Side-chain replacements in a minibinder for a nitrogenase-associated protein

The target is a nitrogenase-associated protein from Chlorobiaceae.

Target sequence: MATILFYEKPGCQNNTRQKLLLRQSGHIVEAVNLLEHPWSKTELEHYLGEKPVVEWFNMAAPKVKSGEVNPLLFSREEAIVLMIKEPLLIKRPLMKIGNHYFQGFDIAGLKKLINLVEQEEQSEDLSDMNSCPHNNNYSCTNKE

Starting binder sequence: SAEARRAAFWRRRLRAAYRRFRLDMRMQGQGGWDDKYVRQLLRSRSPQQLRRAYERLLEYVRRLEAEEAQ

Backbone model:
């Protein structure tokens, strides 16, 4: 059993399913509205980590999907400033478990630290709940 | 002009990094990252935008290569 600080977009179906899985696995989930949280650079950097800047972005965000925000145009510092002003651009969820920080619902990384109940074949797409990878472009309609 | 030459310099670098990026993604089975963001920036006339895109893409390529080495 772990206590998980879970930063979400309220009403996001993927974040709702992710919280349900964590609770079903015996963990306490403390949900926080990511969009209203007063992020500081230092706090946000823990979650962003050393990943390439392009991996920090919510690719489903309207400004990113349209190309208005191109993830390739920002230094680390510029991306952080932008994400503090517009938290919808941050790839979700952000999670803190003890001293460990996660960006995205990384099942493999989580399993190294906590127990996860896997529903059999129906749960095989949980890692994909945060992505809109379709080049035929229609199956990612409800990611906000 | 000097600006046009600087843009051409960074466009060549961005294009080369993009070819390597696509090769690494196929080798690791991580396809699906949308190419439109690179293609948008390859049309830029701004040396600064082209350089920035090269630097961000190179950062990602380096991460992929480090993961292969593990």
């Amino acid at each position: 059993m772990a206590t998980i600080l879970f930063y979400e977009k309220p009403g996001c179906q993927n974040n709702t399913r992710q919280k349900l899985l964590l609770r079903q696995s015996g963990h306490i989930v403390e949900a926080v509205n990511l969009l209203e949280h007063p992020w500081s650079k230092t706090e946000l950097e823990h979650y962003l980590g050393e990943k390439p800047v392009v991996e920090w972005f919510n690719m489903a965000a309207p400004k990113v999907k349209s190309g208005e925000v191109n993830p390739l145009l920002f230094s680390r510092e510029e991306a952080i400033v932008l994400m503090i002003k517009e938290p919808l651009l941050i790839k979700r969820p952000l999670m803190k478990i003890g001293n460990h920080y996660f960006q995205g619902f990384d099942i493999a990384g989580l399993k190294k630290l906590i127990n996860l109940v896997e529903q059999e074949e129906q749960s095989e797409d949980l890692s994909d709940m945060n992505s809109c990878p379709h080049n035929n472009n229609y199956s990612c309609t409800n990611k906000e | 002009s000097a600006e046009a030459r600087r843009a051409a310099f960074w466009r060549r670098r961005l294009r080369a990094a993009y070819r390597r990026f696509r090769l690494d993604m196929r080798m690791q089975g991580q396809g699906g990252w949308d190419d439109k963001y690179v293609r948008q920036l390859l049309r830029s006339r701004s040396p600064q935008q082209l350089r920035r895109a090269y630097e961000r893409l190179l950062e990602y390529v380096r991460r992929l290569e480090a993961e292969e080495a593990q």

Every structure and binding outcome here is a computed prediction, with no measurement behind it.

Can you tell whether Leu41Ala + Glu59Gln in the starting binder affects how it binds the target?

Prediction: It seems to, and binding weakens greatly. Leu41, in the binder's second helix, rests against target Asn70, Leu72 and Leu73, while Glu59, in its third helix, only grazes target Pro52 and Val53. The variant has no reliable bound structure. Alanine may be too small to cover the target leucines, but the two effects cannot be separated. The starting binder remains the parent, the best design so far and the basis for the next.

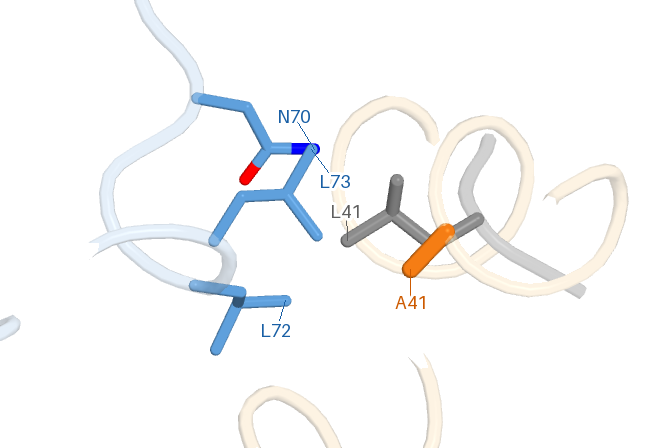
Leu41Ala beside target Asn70, Leu72 and Leu73, with the old side chain gray, the new one orange and target residues blue. Dashes in these pictures mark polar contacts in a single prediction; a bond that most other predictions lack is treated as absent in the text.

Will Arg63Asp let the binder engage the target more strongly?

Prediction: No, far less strongly. Arg63, in the binder's third helix, lies against target Pro52 and forms a salt bridge with target Glu55. With aspartate, no dependable complex emerges, plausibly because a negative charge would now face another negative charge.

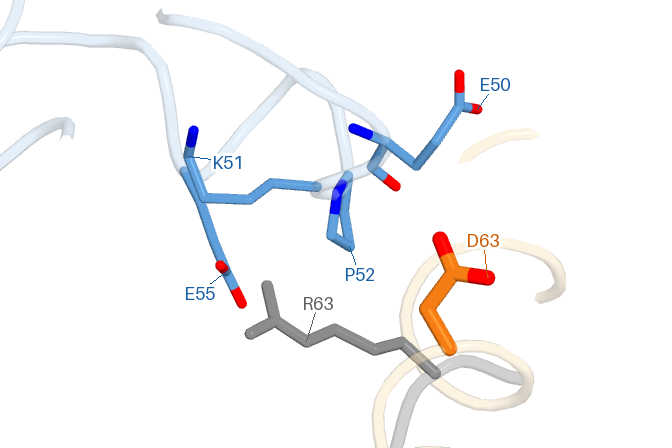
Arg63Asp overlaid on the parent's pose, near target Pro52 and Glu55.

What's the likely effect of Arg56Trp?

Prediction: Likely a large loss in binding. From the binder's third helix, Arg56 contacts target Val53 and Leu72 and hydrogen-bonds to the backbone of target Phe74. The variant cannot be placed with confidence. A bulky, rigid indole may be unable to fit here while supplying that hydrogen bond.

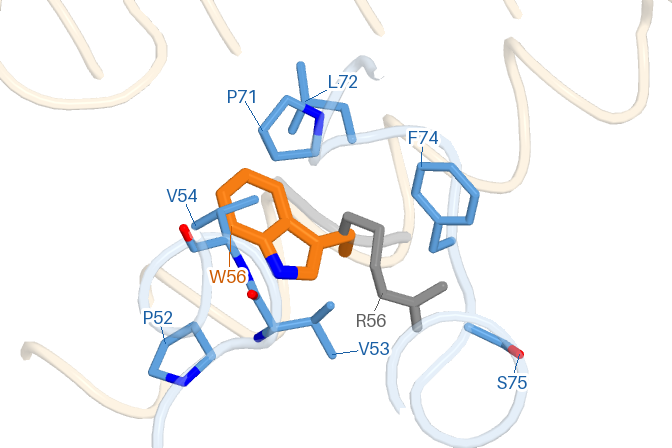
Arg56Trp overlaid on the parent's pose, near target Val53, Leu72 and Phe74.

Is Arg63Lys likely to strengthen binding?

Prediction: Yes, likely. Lysine keeps both the contact with target Pro52 and the salt bridge with target Glu55, and it also nestles against that glutamate. The slimmer side chain may fit more closely while preserving the positive charge. This design becomes the parent.

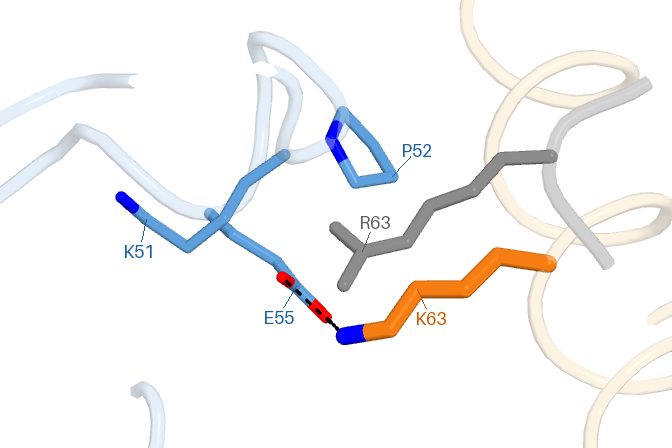
Arg63Lys with target Lys51, Pro52 and Glu55.

Does Gly29Arg + Tyr37Ser affect how the binder binds the target?

Prediction: It seems to, and binding weakens sharply. Gly29 sits in a binder loop without lasting target contact. Tyr37, in the binder's second helix, touches target Met59, Val64, Asn70 and Pro71, hydrogen-bonds to the Val64 backbone, and bonds to Asn70 through its own backbone. The variant yields no trustworthy pose. Losing the ring is a plausible cause, though the altered loop could also contribute.

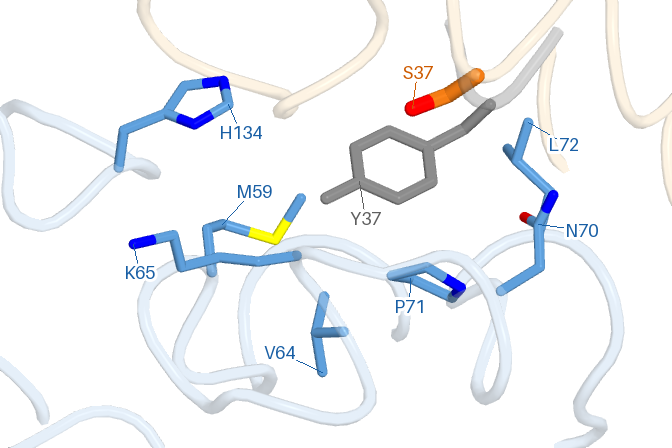
Tyr37Ser overlaid on the parent's pose, near target Met59, Val64, Asn70 and Pro71.

Will Lys36Pro let the binder engage the target more strongly?

Prediction: No, much less strongly. Binder Lys36 hydrogen-bonds to the backbone of target Lys65, and with proline the binding arrangement becomes uncertain. Proline cannot donate a hydrogen bond, and it may distort the binder's second helix right beside Tyr37.

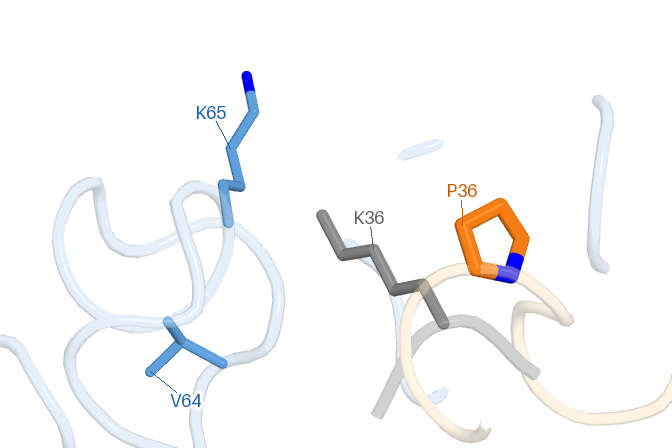
Lys36Pro overlaid on the parent's pose, near target Val64 and Lys65.

What's the likely effect of Leu41Asn + Lys63Tyr?

Prediction: Likely a large loss in binding. Binder Asn41 hydrogen-bonds to target Asn70 but gives up target Leu72 and Leu73. Binder Tyr63 keeps target Pro52 but loses the salt bridge to Glu55. The binder shifts, and its Lys36 and Tyr37 lose their hydrogen bonds to the target. New contacts from binder Tyr18 and Arg56 apparently fail to compensate. This pair alone cannot show which replacement matters more.

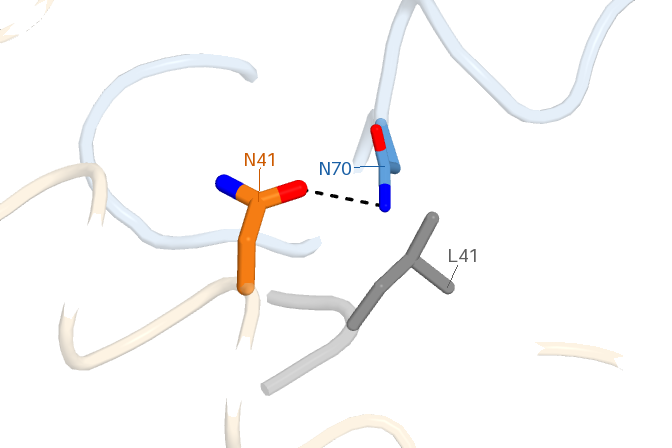
Leu41Asn beside target Asn70, with the parent overlaid on the new pose.

Is Leu41Asn by itself likely to strengthen binding?

Prediction: No, it probably weakens it greatly. Even with binder Lys63 intact, no convincing complex forms, so this replacement is enough for a large loss. A polar amide is presumably a poor partner for target Leu72 and Leu73, which the binder's leucine covered.

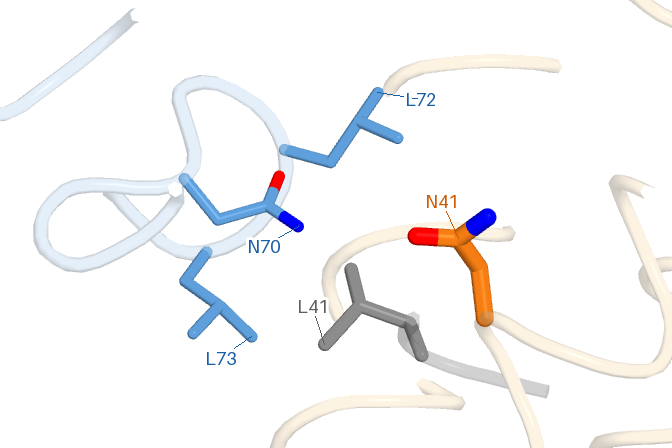
Leu41Asn overlaid on the parent's pose, near target Asn70, Leu72 and Leu73.

Can you tell whether Gly31Tyr affects binding?

Prediction: It seems to, and binding falls steeply. Binder Gly31 is a loop residue with no persistent target contact, and the variant has no reliable pose, so contacts do not explain the result. The loop may need glycine's flexibility or small size.

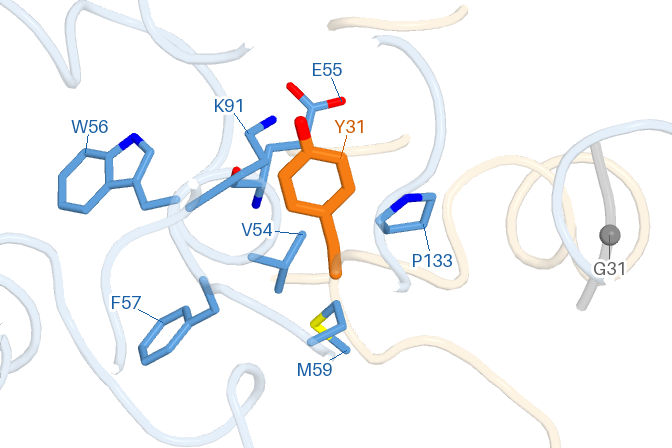
Gly31Tyr overlaid on the parent's pose, near target Val54, Glu55, Met59 and Pro133.

Will Gln49Leu + Arg52Val let the binder engage the target more strongly?

Prediction: No, far less strongly. In the parent's third helix, Gln49 leans on target Leu73, while Arg52 hydrogen-bonds to that residue's backbone and forms a salt bridge with target Glu78. The variant's placement is unresolved. Valine's side chain can make neither polar interaction, but either replacement could be responsible.

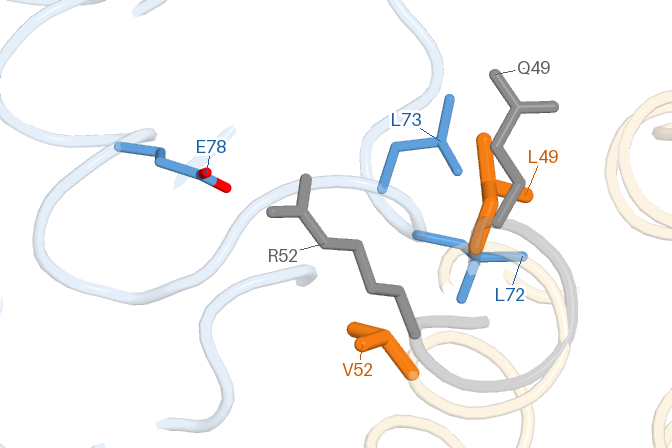
Gln49Leu + Arg52Val overlaid on the parent's pose, near target Leu72, Leu73 and Glu78.

What's the likely effect of Asp34Leu?

Prediction: Likely a large gain in binding. Asp34, in the binder's second helix, only brushes target His134, whereas leucine settles against target Leu72. Binder Arg56 also picks up a hydrogen bond to the target Phe74 backbone. Trading a little-used charge for hydrophobic contact probably explains the gain. The new parent carries Asp34Leu + Arg63Lys.

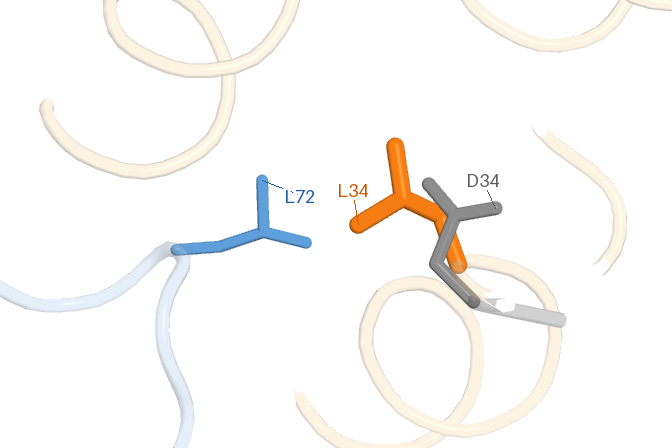
Asp34Leu with target Leu72.

Is Ala53Ile likely to strengthen binding?

Prediction: No, it probably weakens it severely. Ala53, in the binder's third helix, comes close enough to target Leu72 for their backbones to hydrogen-bond. Isoleucine gives no dependable bound structure, suggesting that this close approach leaves no room for a larger, branched side chain.

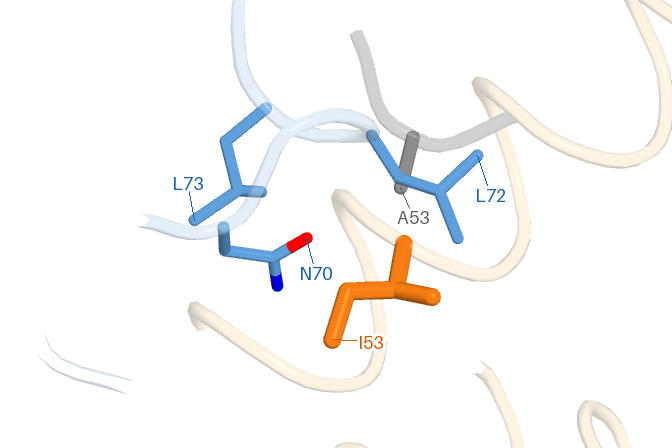
Ala53Ile with target Asn70, Leu72 and Leu73.

Does Trp33Met affect how the binder binds the target?

Prediction: It seems to, and binding weakens greatly. Methionine still reaches target Val54 and Met59 from the second helix, but its neighbors suffer. Binder Leu34 leaves target Leu72, and binder Tyr37 loses target Met59 and its hydrogen bond to target Val64, although some contacts appear elsewhere. The broad tryptophan ring may hold this part of the interface in position.

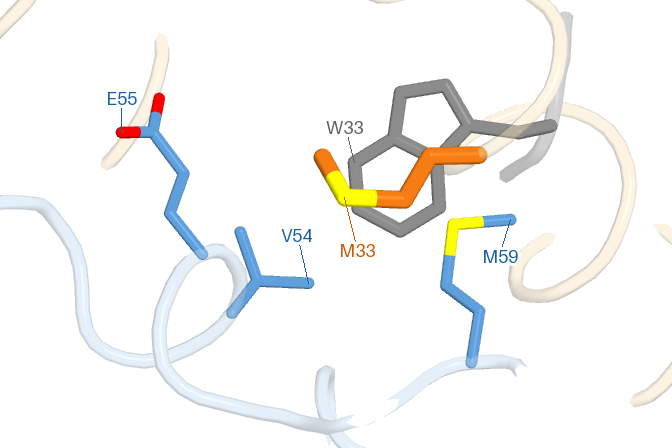
Trp33Met with target Val54, Glu55 and Met59.

Will Tyr37His let the binder engage the target more strongly?

Prediction: No, less strongly. Histidine retains the contacts with target Met59, Val64, Asn70 and Pro71 but loses the hydrogen bond to the Val64 backbone. Binder Arg56 also loses its bond to target Phe74. The smaller ring seems to preserve the packing while lacking the reach of tyrosine's hydroxyl.

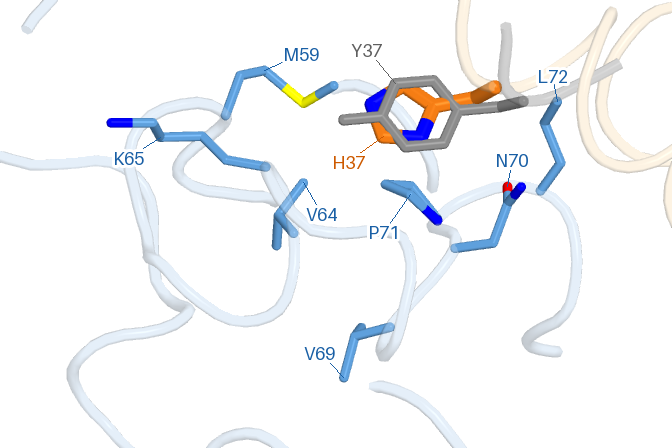
Tyr37His with target Met59, Val64, Asn70 and Pro71.

What's the likely effect of Arg52Phe?

Prediction: Likely a loss in binding. Phenylalanine rests on target Leu73 as arginine did, but the salt bridge with target Glu78 disappears. Nonpolar contact alone appears insufficient to replace a positive side chain near this glutamate.

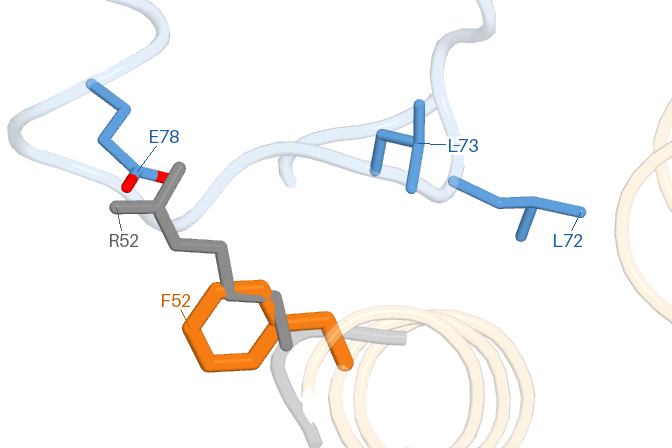
Arg52Phe with target Leu72, Leu73 and Glu78.

Is Trp33Leu + Lys36Trp likely to strengthen binding?

Prediction: No, it probably weakens it greatly. Binder Leu33 keeps target Met59 but loses Val54, and binder Trp36 exchanges the hydrogen bond to target Lys65 for contact with target Ser66 and Gly67. Binder Leu34 moves from target Leu72 to Val54, while binder Gln40 and Arg56 lose hydrogen bonds to the target backbone. Neither replacement can be singled out.

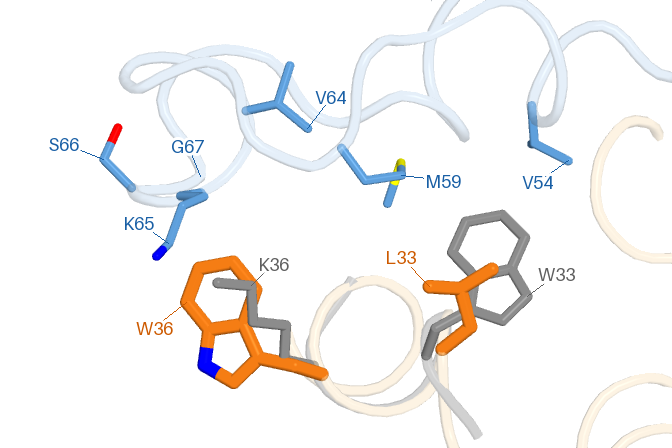
Trp33Leu + Lys36Trp with target Val54, Met59, Lys65, Ser66 and Gly67.

Can you tell whether Leu34Phe affects binding?

Prediction: It seems to, and binding drops sharply. Leucine contacts target Leu72, whereas phenylalanine lies against target Val54 instead. Since aspartate also missed Leu72, this position probably rewards a nonpolar shape that fits that particular residue.

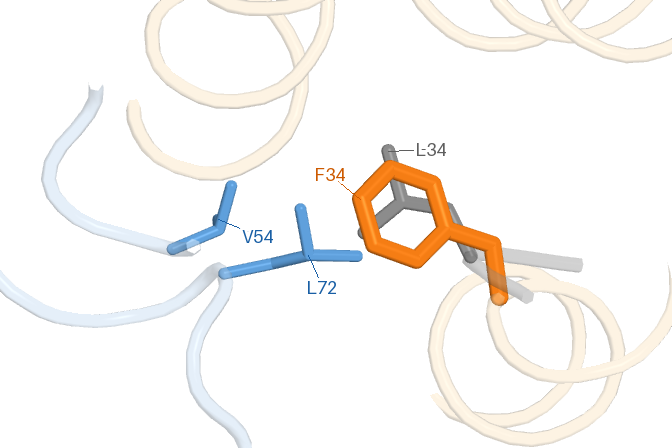
Leu34Phe with target Val54 and Leu72.

Will Leu41Val + Arg56Asn let the binder engage the target more strongly?

Prediction: Yes, more strongly. Binder Val41 keeps only target Leu73 of leucine's partners. Binder Asn56 gives up target Val53 but still touches target Leu72, and it hydrogen-bonds to the backbone there as well as at Phe74. Binder Arg52 gains contact with target Phe74. A short amide may suit this target loop while valine keeps position 41 nonpolar, but the credit cannot be divided. Both replacements join the parent.

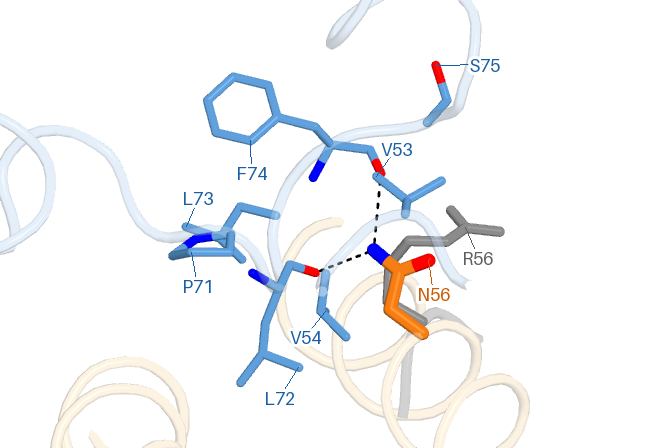
Arg56Asn with target Val53, Leu72, Leu73 and Phe74.

What's the likely effect of Glu59Pro?

Prediction: Likely no real change. Proline keeps the contact with target Pro52 but loses glutamate's hydrogen bond to the target Val53 backbone. Other contacts reshuffle: binder Leu34 trades target Leu72 for Val54, for example, while binder Leu57 picks up Leu72. Such gains and losses may cancel, even though proline usually strains a helix. The parent keeps Glu59.

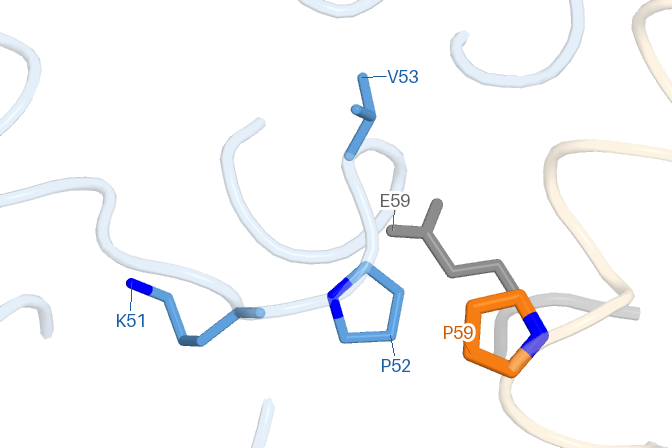
Glu59Pro with target Lys51, Pro52 and Val53.

The best design overall carries Asp34Leu + Leu41Val + Arg56Asn + Arg63Lys. It has a confidently modelled interface and is predicted to bind far better than the starting binder.

Final binder sequence: SAEARRAAFWRRRLRAAYRRFRLDMRMQGQGGWLDKYVRQVLRSRSPQQLRRAYENLLEYVRKLEAEEAQ

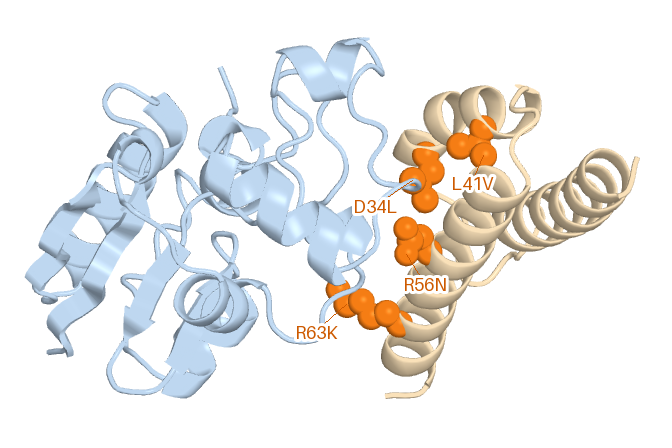
The final complex, with the target pale blue, the binder pale orange and side chains that differ from the start as orange spheres.

The predictions favor a binder whose second and third helices both engage the target loop from Asn70 to Phe74. On the binder's second helix, they favor tryptophan at 33 against target Val54 and Met59, leucine at 34 against target Leu72, and a branched nonpolar residue at 41 against target Leu73. Lysine at 36 and tyrosine at 37 add hydrogen bonds to the target backbone at Lys65 and Val64.

On the binder's third helix, they favor a small alanine at 53, asparagine at 56 for backbone hydrogen bonds (tested only alongside valine at 41), and lysine at 63 opposite target Glu55. Arginine is preferred at 52, although in the final model it lies along target Leu73 to Ser75 without the Glu78 salt bridge.

They argue against extra bulk at binder positions 31, 53 and 56, phenylalanine at 34 or 52, smaller side chains at 33 or 37, proline at 36, a polar amide at 41 and a negative charge at 63.